Client: The target is a bacterial globin, and the site mixes aromatic and other nonpolar side chains with charged ones, across both helices and loops. How does a minibinder cover the greasy parts without burying charges that have no partner?

The target sequence is: MTPYHKLGGAEGVQELVNNFYEIMDTDPKASKCRAIHASSLESANKKLFMFLSGWLGGPSLYIEKYGHPRMRKRHFPFKIGFAERDEWLYCMRKAMDMKNLKPEFDKELWGAFERFAEHMRNQDF

The starting binder is: GIYSPAQIEWYRQRQHQIFDMAYTIKAMAGRGLITRKQMERLFDDVDDAFDAGPRQAGEDEARRAAQ

Predicted structure:
């Protein structure tokens, strides 16, 4: 059973992404991460949903539309240092907590997001 | 979409490998085994390989479809 299905398929992934960006938009602990995003989070929400769907074993929505993501270069066009990475992970941790995932799956998924966020970091400060 | 079914399948089979490779490349740089410039060049090389692989798969698919 894929992580995509364990999250509840498209609806579950969309819920995770929606909660993630709602936390980023409203929680002052994520203010640095929020500040590097555009005023509207709509495009970021759609892209992350499409990317996570394929990445977690569901439909390959992102690569069907955009091809290889080149994640460090042009598909996430903002600068990401340690603070932005940590706040990104903070938002994702809270969003995952809202889903009450089984502990084994939560650990696996969290580790994957930690590696993803570190890969996206493109500043040494 | 930009990719055909064969190109999508090539990427799906390998998409998590890019993160494993990136993790290793960053670890080498953090240990001083490679410079930051070498690290960024290696990231570019990985991205280029992930462009070339789907392109090759698409060409193979087109060749078979022409039979």
């Amino acid at each position: 059973m894929t992580p995509y299905h364990k999250l509840g398929g498209a609806e579950g992934v969309q819920e995770l992404v929606n909660n993630f960006y709602e936390i980023m938009d409203t929680d002052p602990k994520a203010s640095k991460c929020r500040a590097i995003h555009a005023s509207s989070l709509e495009s970021a929400n759609k892209k992350l949903f499409m990317f996570l769907s394929g990445w977690l074993g569901g439909p390959s929505l992102y690569i069907e539309k955009y091809g290889h993501p080149r994640m460090r270069k042009r598909h996430f066009p903002f600068k990401i240092g340690f603070a932005e990475r940590d706040e990104w992970l903070y938002c994702m941790r809270k969003a995952m907590d809202m889903k009450n995932l089984k502990p084994e799956f939560d650990k696996e998924l969290w580790g994957a997001f930690e590696r993803f966020a570190e890969h996206m970091r493109n500043q040494d400060f | 979409g930009i990719y055909s079914p064969a190109q999508i399948e090539w990427y799906r089979q390998r998409q998590h490998q890019i993160f494993d490779m990136a993790y290793t490349i960053k670890a080498m740089a953090g240990r001083g085994l490679i410079t930051r410039k070498q690290m960024e060049r290696l990231f570019d090389d990985v991205d280029d390989a992930f462009d070339a692989g789907p392109r090759q798969a698409g060409e193979d698919e087109a060749r078979r479809a022409a039979q």

Consultant: We can compare each mutant with the best design so far, keeping its substitutions only if it ranks higher. All structures and binding outcomes here are computed, not measured.

Client: What does D to E at position 51 of the binder do?

Consultant: It is predicted to be harmless but no help, so D51 stays. The substitution lengthens an acid in helix 2 by one carbon. Neither version is placed reliably on the target, so there are no contacts to compare.

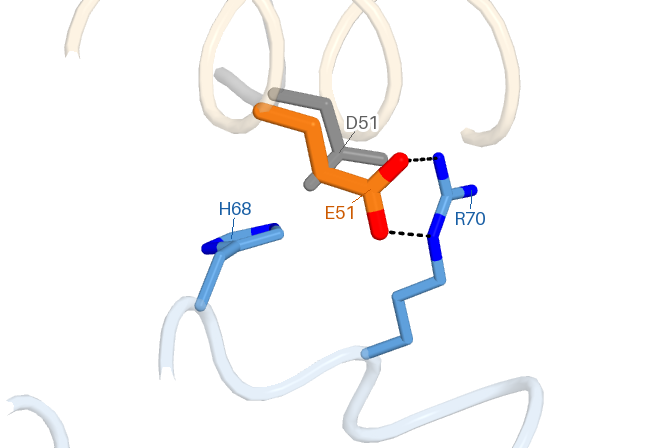
D to E at position 51, with the old side chain in gray, the new one in orange, and target H68 and R70 in blue. Dashes in these pictures mark polar contacts in a single prediction; the description keeps to bonds found in a majority of the models.

Client: And F to H at position 19, in helix 1?

Consultant: That mutant ranks lower, and F19 is kept. Histidine offers a smaller, more polar ring, but with the binding arrangement still uncertain, I cannot point to a lost interaction.

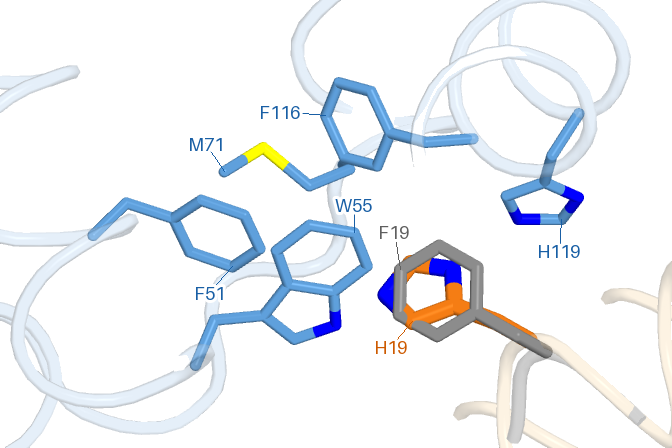
F to H at position 19, with target F51, W55, M71, F116 and H119.

Client: What about D to Q at both positions 44 and 51?

Consultant: The calculation disfavors the pair, so both aspartates remain. Two negative charges on helix 2 become neutral amides. There is no dependable geometry to explain the result, and either substitution could be responsible.

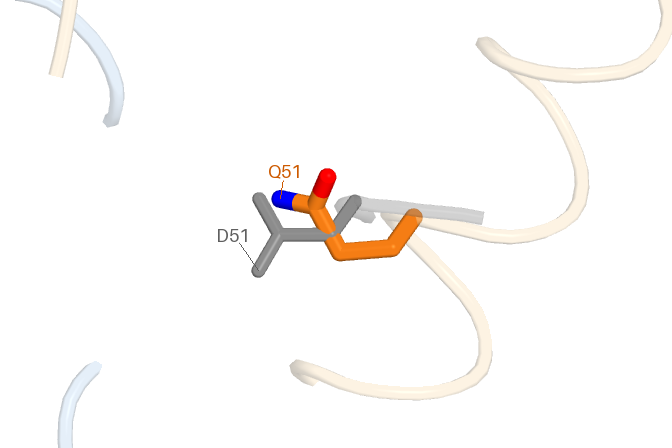
D to Q at position 51, with the old binder laid onto the new pose and no target residue near enough to draw.

Client: How does I to W at position 8 fare?

Consultant: It is expected to give a weaker binder, and I8 stays. A bulky indole replaces a branched aliphatic side chain in helix 1, and the binder's placement remains unresolved.

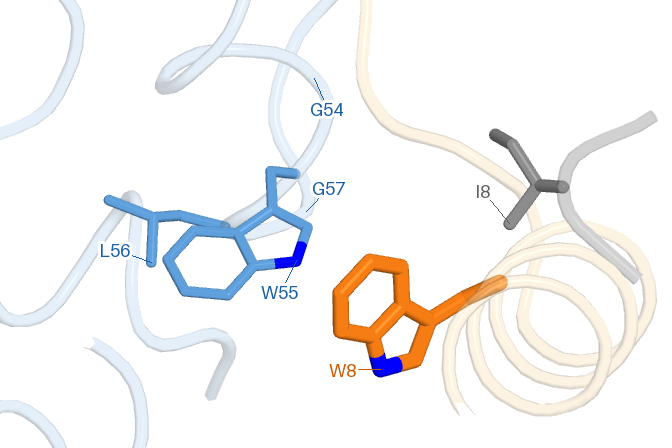
I to W at position 8, with the old binder laid onto the new pose beside target G54, W55, L56 and G57.

Client: Suppose H to Y at position 16 comes with D to M at position 47.

Consultant: Together they rank lower, and neither is kept. Helix 1 gains a larger ring while helix 2 trades an acid for a nonpolar chain. Without a trustworthy complex, the cause stays open.

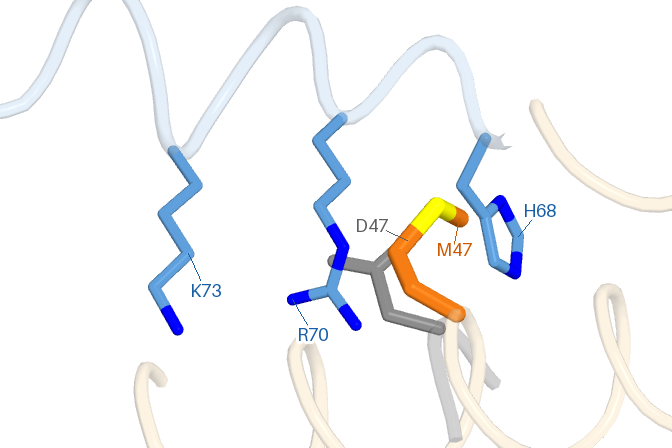
D to M at position 47, with target H68, R70 and K73.

Client: What happens with P to I at position 54?

Consultant: The modelled interaction gets stronger, making this the best design so far. The binder now takes a definite position, with its I54 resting against target H68. Proline lacks a backbone amide hydrogen and can distort a helix, so isoleucine may steady helix 2 as well as supply a nonpolar contact.

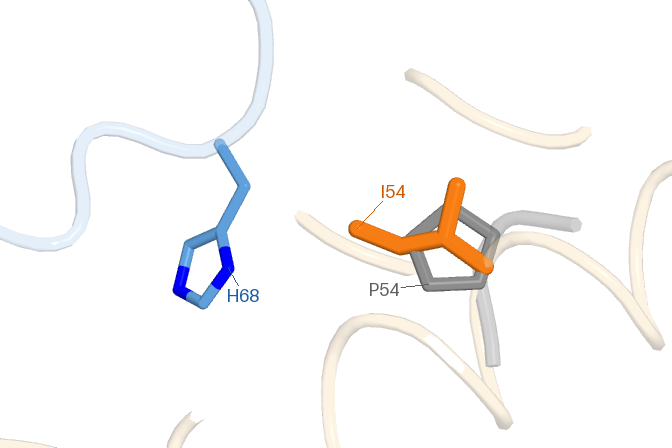
P to I at position 54, with target H68.

Client: With I54 in place, what about H to E at position 16 plus K to R at position 26?

Consultant: That combination is predicted to be harmful and is dropped. Binder H16 lies against target W55 and hydrogen bonds to it, including to its backbone, whereas E16 finds no lasting partner. Binder R26 preserves the lysine's salt bridge to target E118 and its hydrogen bonds to the backbone of E118 and R121. This makes position 16 the likelier cause.

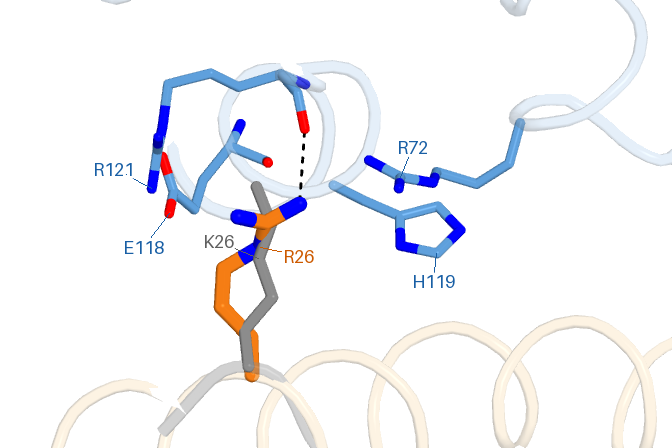
K to R at position 26, with target R72, E118, H119 and R121.

Client: And K to R at position 26 alone?

Consultant: It ranks about level, so K26 stays. Arginine makes the same polar contacts and, like lysine, sits near the positive charges of target R72 and R121. It adds packing against target E118, and binder Y23 meets target R115, without net benefit. This supports the inference that losing H16 hurts the double mutant.

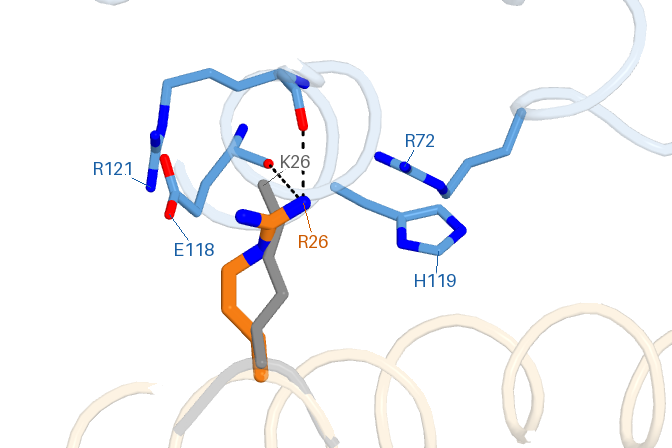
K to R at position 26 on its own, with target R72, E118, H119 and R121.

Client: What does F to Y at position 43 do?

Consultant: The calculation has no real preference, and F43 is retained. Either ring, projecting from helix 2, lies against target R72. Aromatic faces generally pair well with arginine, and the added hydroxyl picks up no new partner.

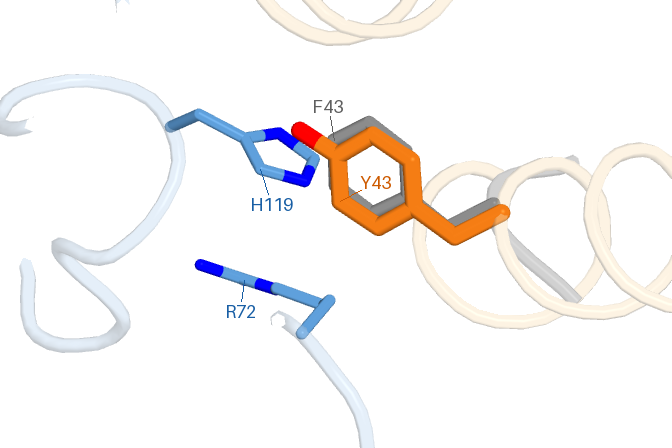
F to Y at position 43, with target R72 and H119.

Client: How about A to G at position 22 with R to S at position 31?

Consultant: This mutant is favored by the calculation, and both helix 1 substitutions carry forward. Binder G22 only grazes target H119, which the alanine sits against, and neither residue at position 31 holds a target contact. Elsewhere, binder K26 gains packing with H119. At target H68, binder D47 swaps packing for a hydrogen bond, while binder D51 loses its hydrogen bond. These shifts do not clearly explain the gain or assign it to either substitution.

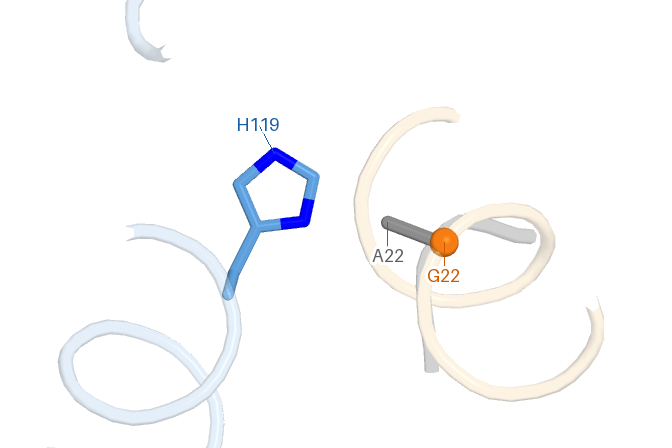
A to G at position 22, with target H119.

Client: What about F to L at position 43?

Consultant: The modelled interaction gets much weaker, so F43 stays. In this design the phenyl ring spans target R72 and H119, while leucine reaches only R72. Binder K26 also loses its salt bridge to target E118, although some other contacts form. Since tyrosine is tolerated in the earlier background, the position seems to need a broad, flat ring more than greasiness alone.

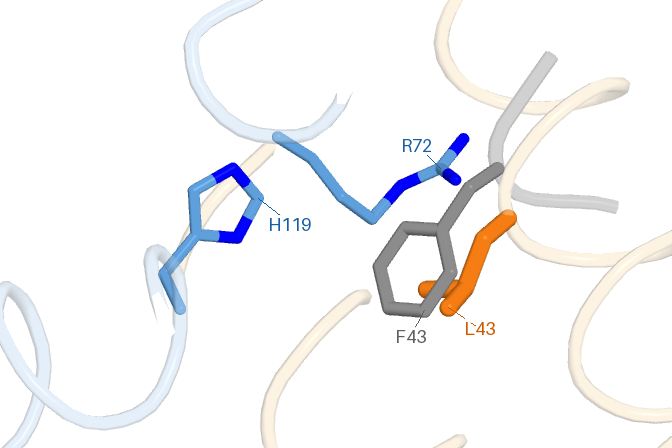
F to L at position 43, with target R72 and H119.

Client: Take G to A at position 22, G to D at position 30 and F to V at position 50 together.

Consultant: That mutant ranks higher and becomes the best design so far. The restored A22 touches target M71. Binder D30, in helix 1, forms a salt bridge with target R121 where glycine has no steady contact, though it also approaches the negative target E118. In helix 2, V50 keeps the phenylalanine's contact with target H68. Binder F19 gains target F51 and P69 while leaving H119, and binder Y3 reaches target I63. The new charge pair plausibly contributes, but no substitution is isolated.

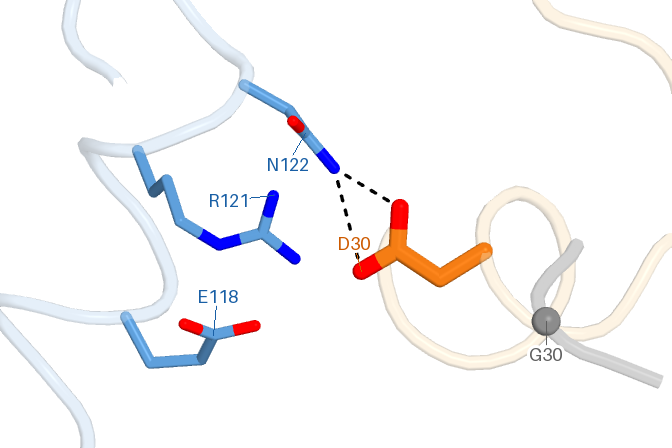
G to D at position 30, with target E118, R121 and N122.

Client: What follows from F to L at position 19, A to T at position 22 and D to N at position 30?

Consultant: A far weaker binder is expected, and all three are discarded. Binder F19 nestles among target F51, P69, M71 and F116, whereas leucine meets only W55. Binder T22 touches target H119 instead of M71, and N30 exchanges the salt bridge to target R121 for a hydrogen bond to E118. Binder Y3, Y11 and Q15 lose packing too. Poorer nonpolar fit and the missing charge pair could both matter.

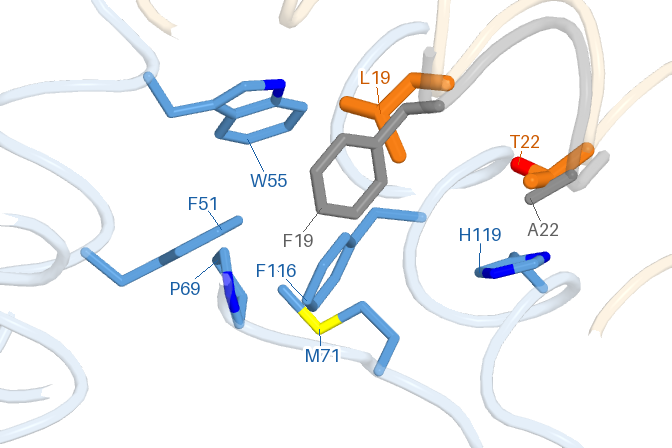
F to L at position 19 and A to T at position 22, with target F51, W55, P69, M71, F116 and H119.

Client: How does K to R at position 26 fare in the current background?

Consultant: Here it is disfavored, so K26 remains. Lysine has a salt bridge and a backbone hydrogen bond with target E118, and leans on H119. Arginine gives these up and bonds to the backbone of target R121, still near that residue's positive charge. Binder F19 also moves from target F51, P69 and M71 toward R115 and H119. Arginine seems acceptable only where the surroundings let it keep hold of E118.

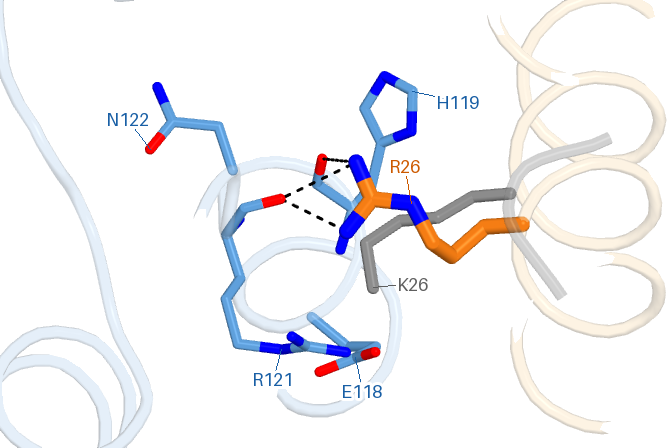
K to R at position 26, with target E118, H119, R121 and N122.

Client: And Y to H at position 11 with D to M at position 47?

Consultant: The pair ranks far lower and is not kept. Binder Y11, in helix 1, covers target I63, H68 and P69. Binder D47 fits against target H68, R70 and M71 and hydrogen bonds to the backbone of M71 and R72, a job that suits a carboxylate much better than methionine. The mutant can no longer be placed with confidence. Both mutants containing M47 fare poorly, but each carries another substitution, so the blame cannot be divided.

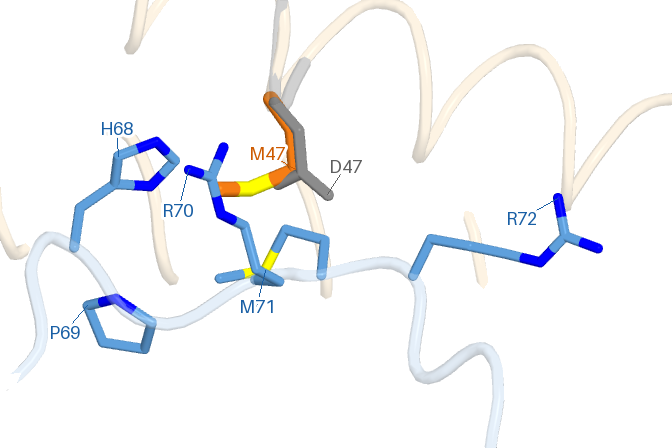
D to M at position 47, with the mutant laid onto the earlier design's pose beside target H68, P69, R70, M71 and R72.

Client: What about I to K at position 8, Y to F at position 23 and D to L at position 44?

Consultant: They are predicted to be very harmful together, and none is adopted. Binder K8 still touches target I63 and replaces packing against E64 with a salt bridge. Binder F23 keeps the tyrosine's contacts with target R115, F116 and H119. The clearest loss is at binder D44, whose salt bridges to target R72 and R74 give way to a leucine that just brushes R72. That is the leading suspect, though the other two may contribute.

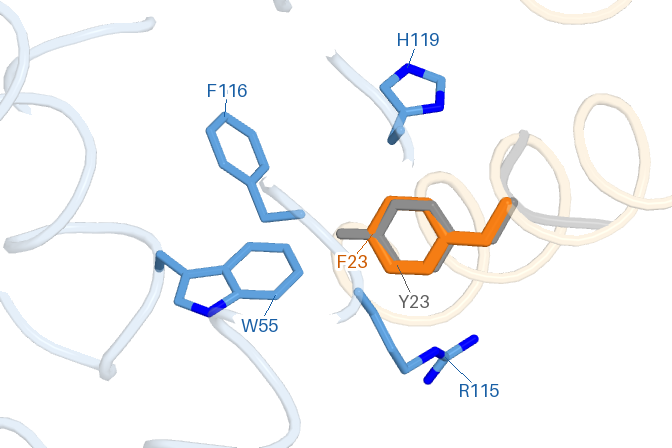
Y to F at position 23, with target W55, R115, F116 and H119.

Client: What does F to S at position 19 do?

Consultant: The calculation strongly disfavors it, and F19 stays. Serine touches target W55 but abandons F51, P69, M71 and F116, while binder Y23 loses target F116 and H119. Histidine here also ranks lower, as does the mutant containing leucine, which suggests that this patch needs a large, nonpolar ring.

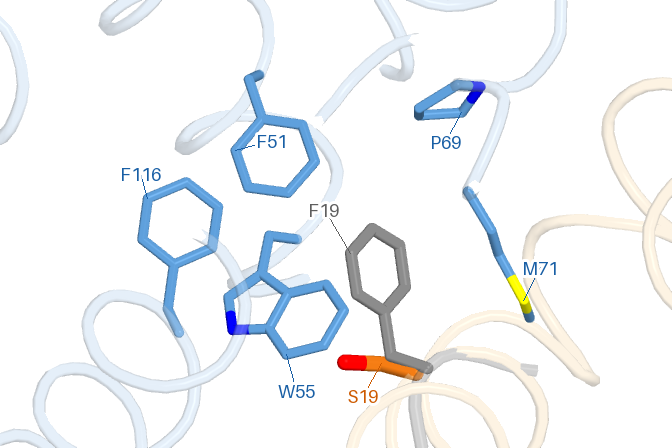
F to S at position 19, with target F51, W55, P69, M71 and F116.

Client: Which design comes out best overall?

Consultant: It differs from the start by G to D at position 30, R to S at position 31, F to V at position 50 and P to I at position 54, with position 22 back at alanine. It is expected to be a much stronger binder than the starting design.

Its sequence is: GIYSPAQIEWYRQRQHQIFDMAYTIKAMADSGLITRKQMERLFDDVDDAVDAGIRQAGEDEARRAAQ

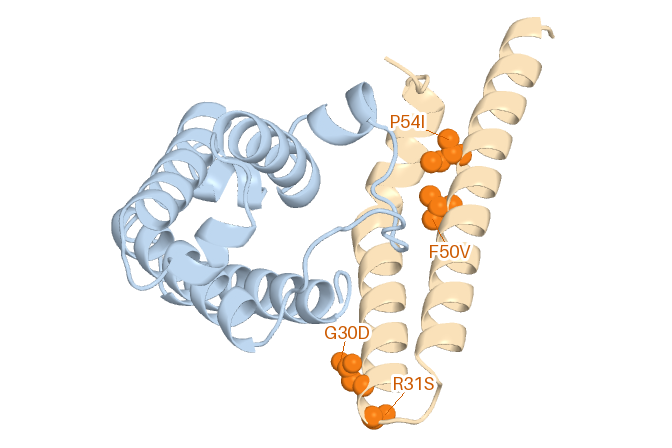
The whole final complex, with the target in pale blue, the binder in pale orange and side chains that differ from the start as orange spheres.

Client: So what does this target want from a binder?

Consultant: The predictions favor an aromatic center: binder F19 among target F51, P69, M71 and F116, binder Y23 beside target R115, F116 and H119, and a flat ring at position 43 against target M71, R72 and H119. Along helix 1, I8 and Y11 cover target I63, and H16 offers target W55 both a ring and hydrogen bonding.

Around that center, they favor matched polar groups. Binder K26 pairs with target E118, while binder acids meet the target's arginines: D30 with R121, E40 with R72, D44 with R72 and R74, and D51 with R70. Binder D47 holds the target's loop backbone, and nonpolar V50 and I54 rest against target H68.

The predictions argue against proline at binder position 54, smaller or polar residues at 19, leucine at 43 and, in the best design, arginine at 26. Replacing H16 or removing the acids at 44 and 47 also looks unfavorable, though that evidence comes from combined substitutions.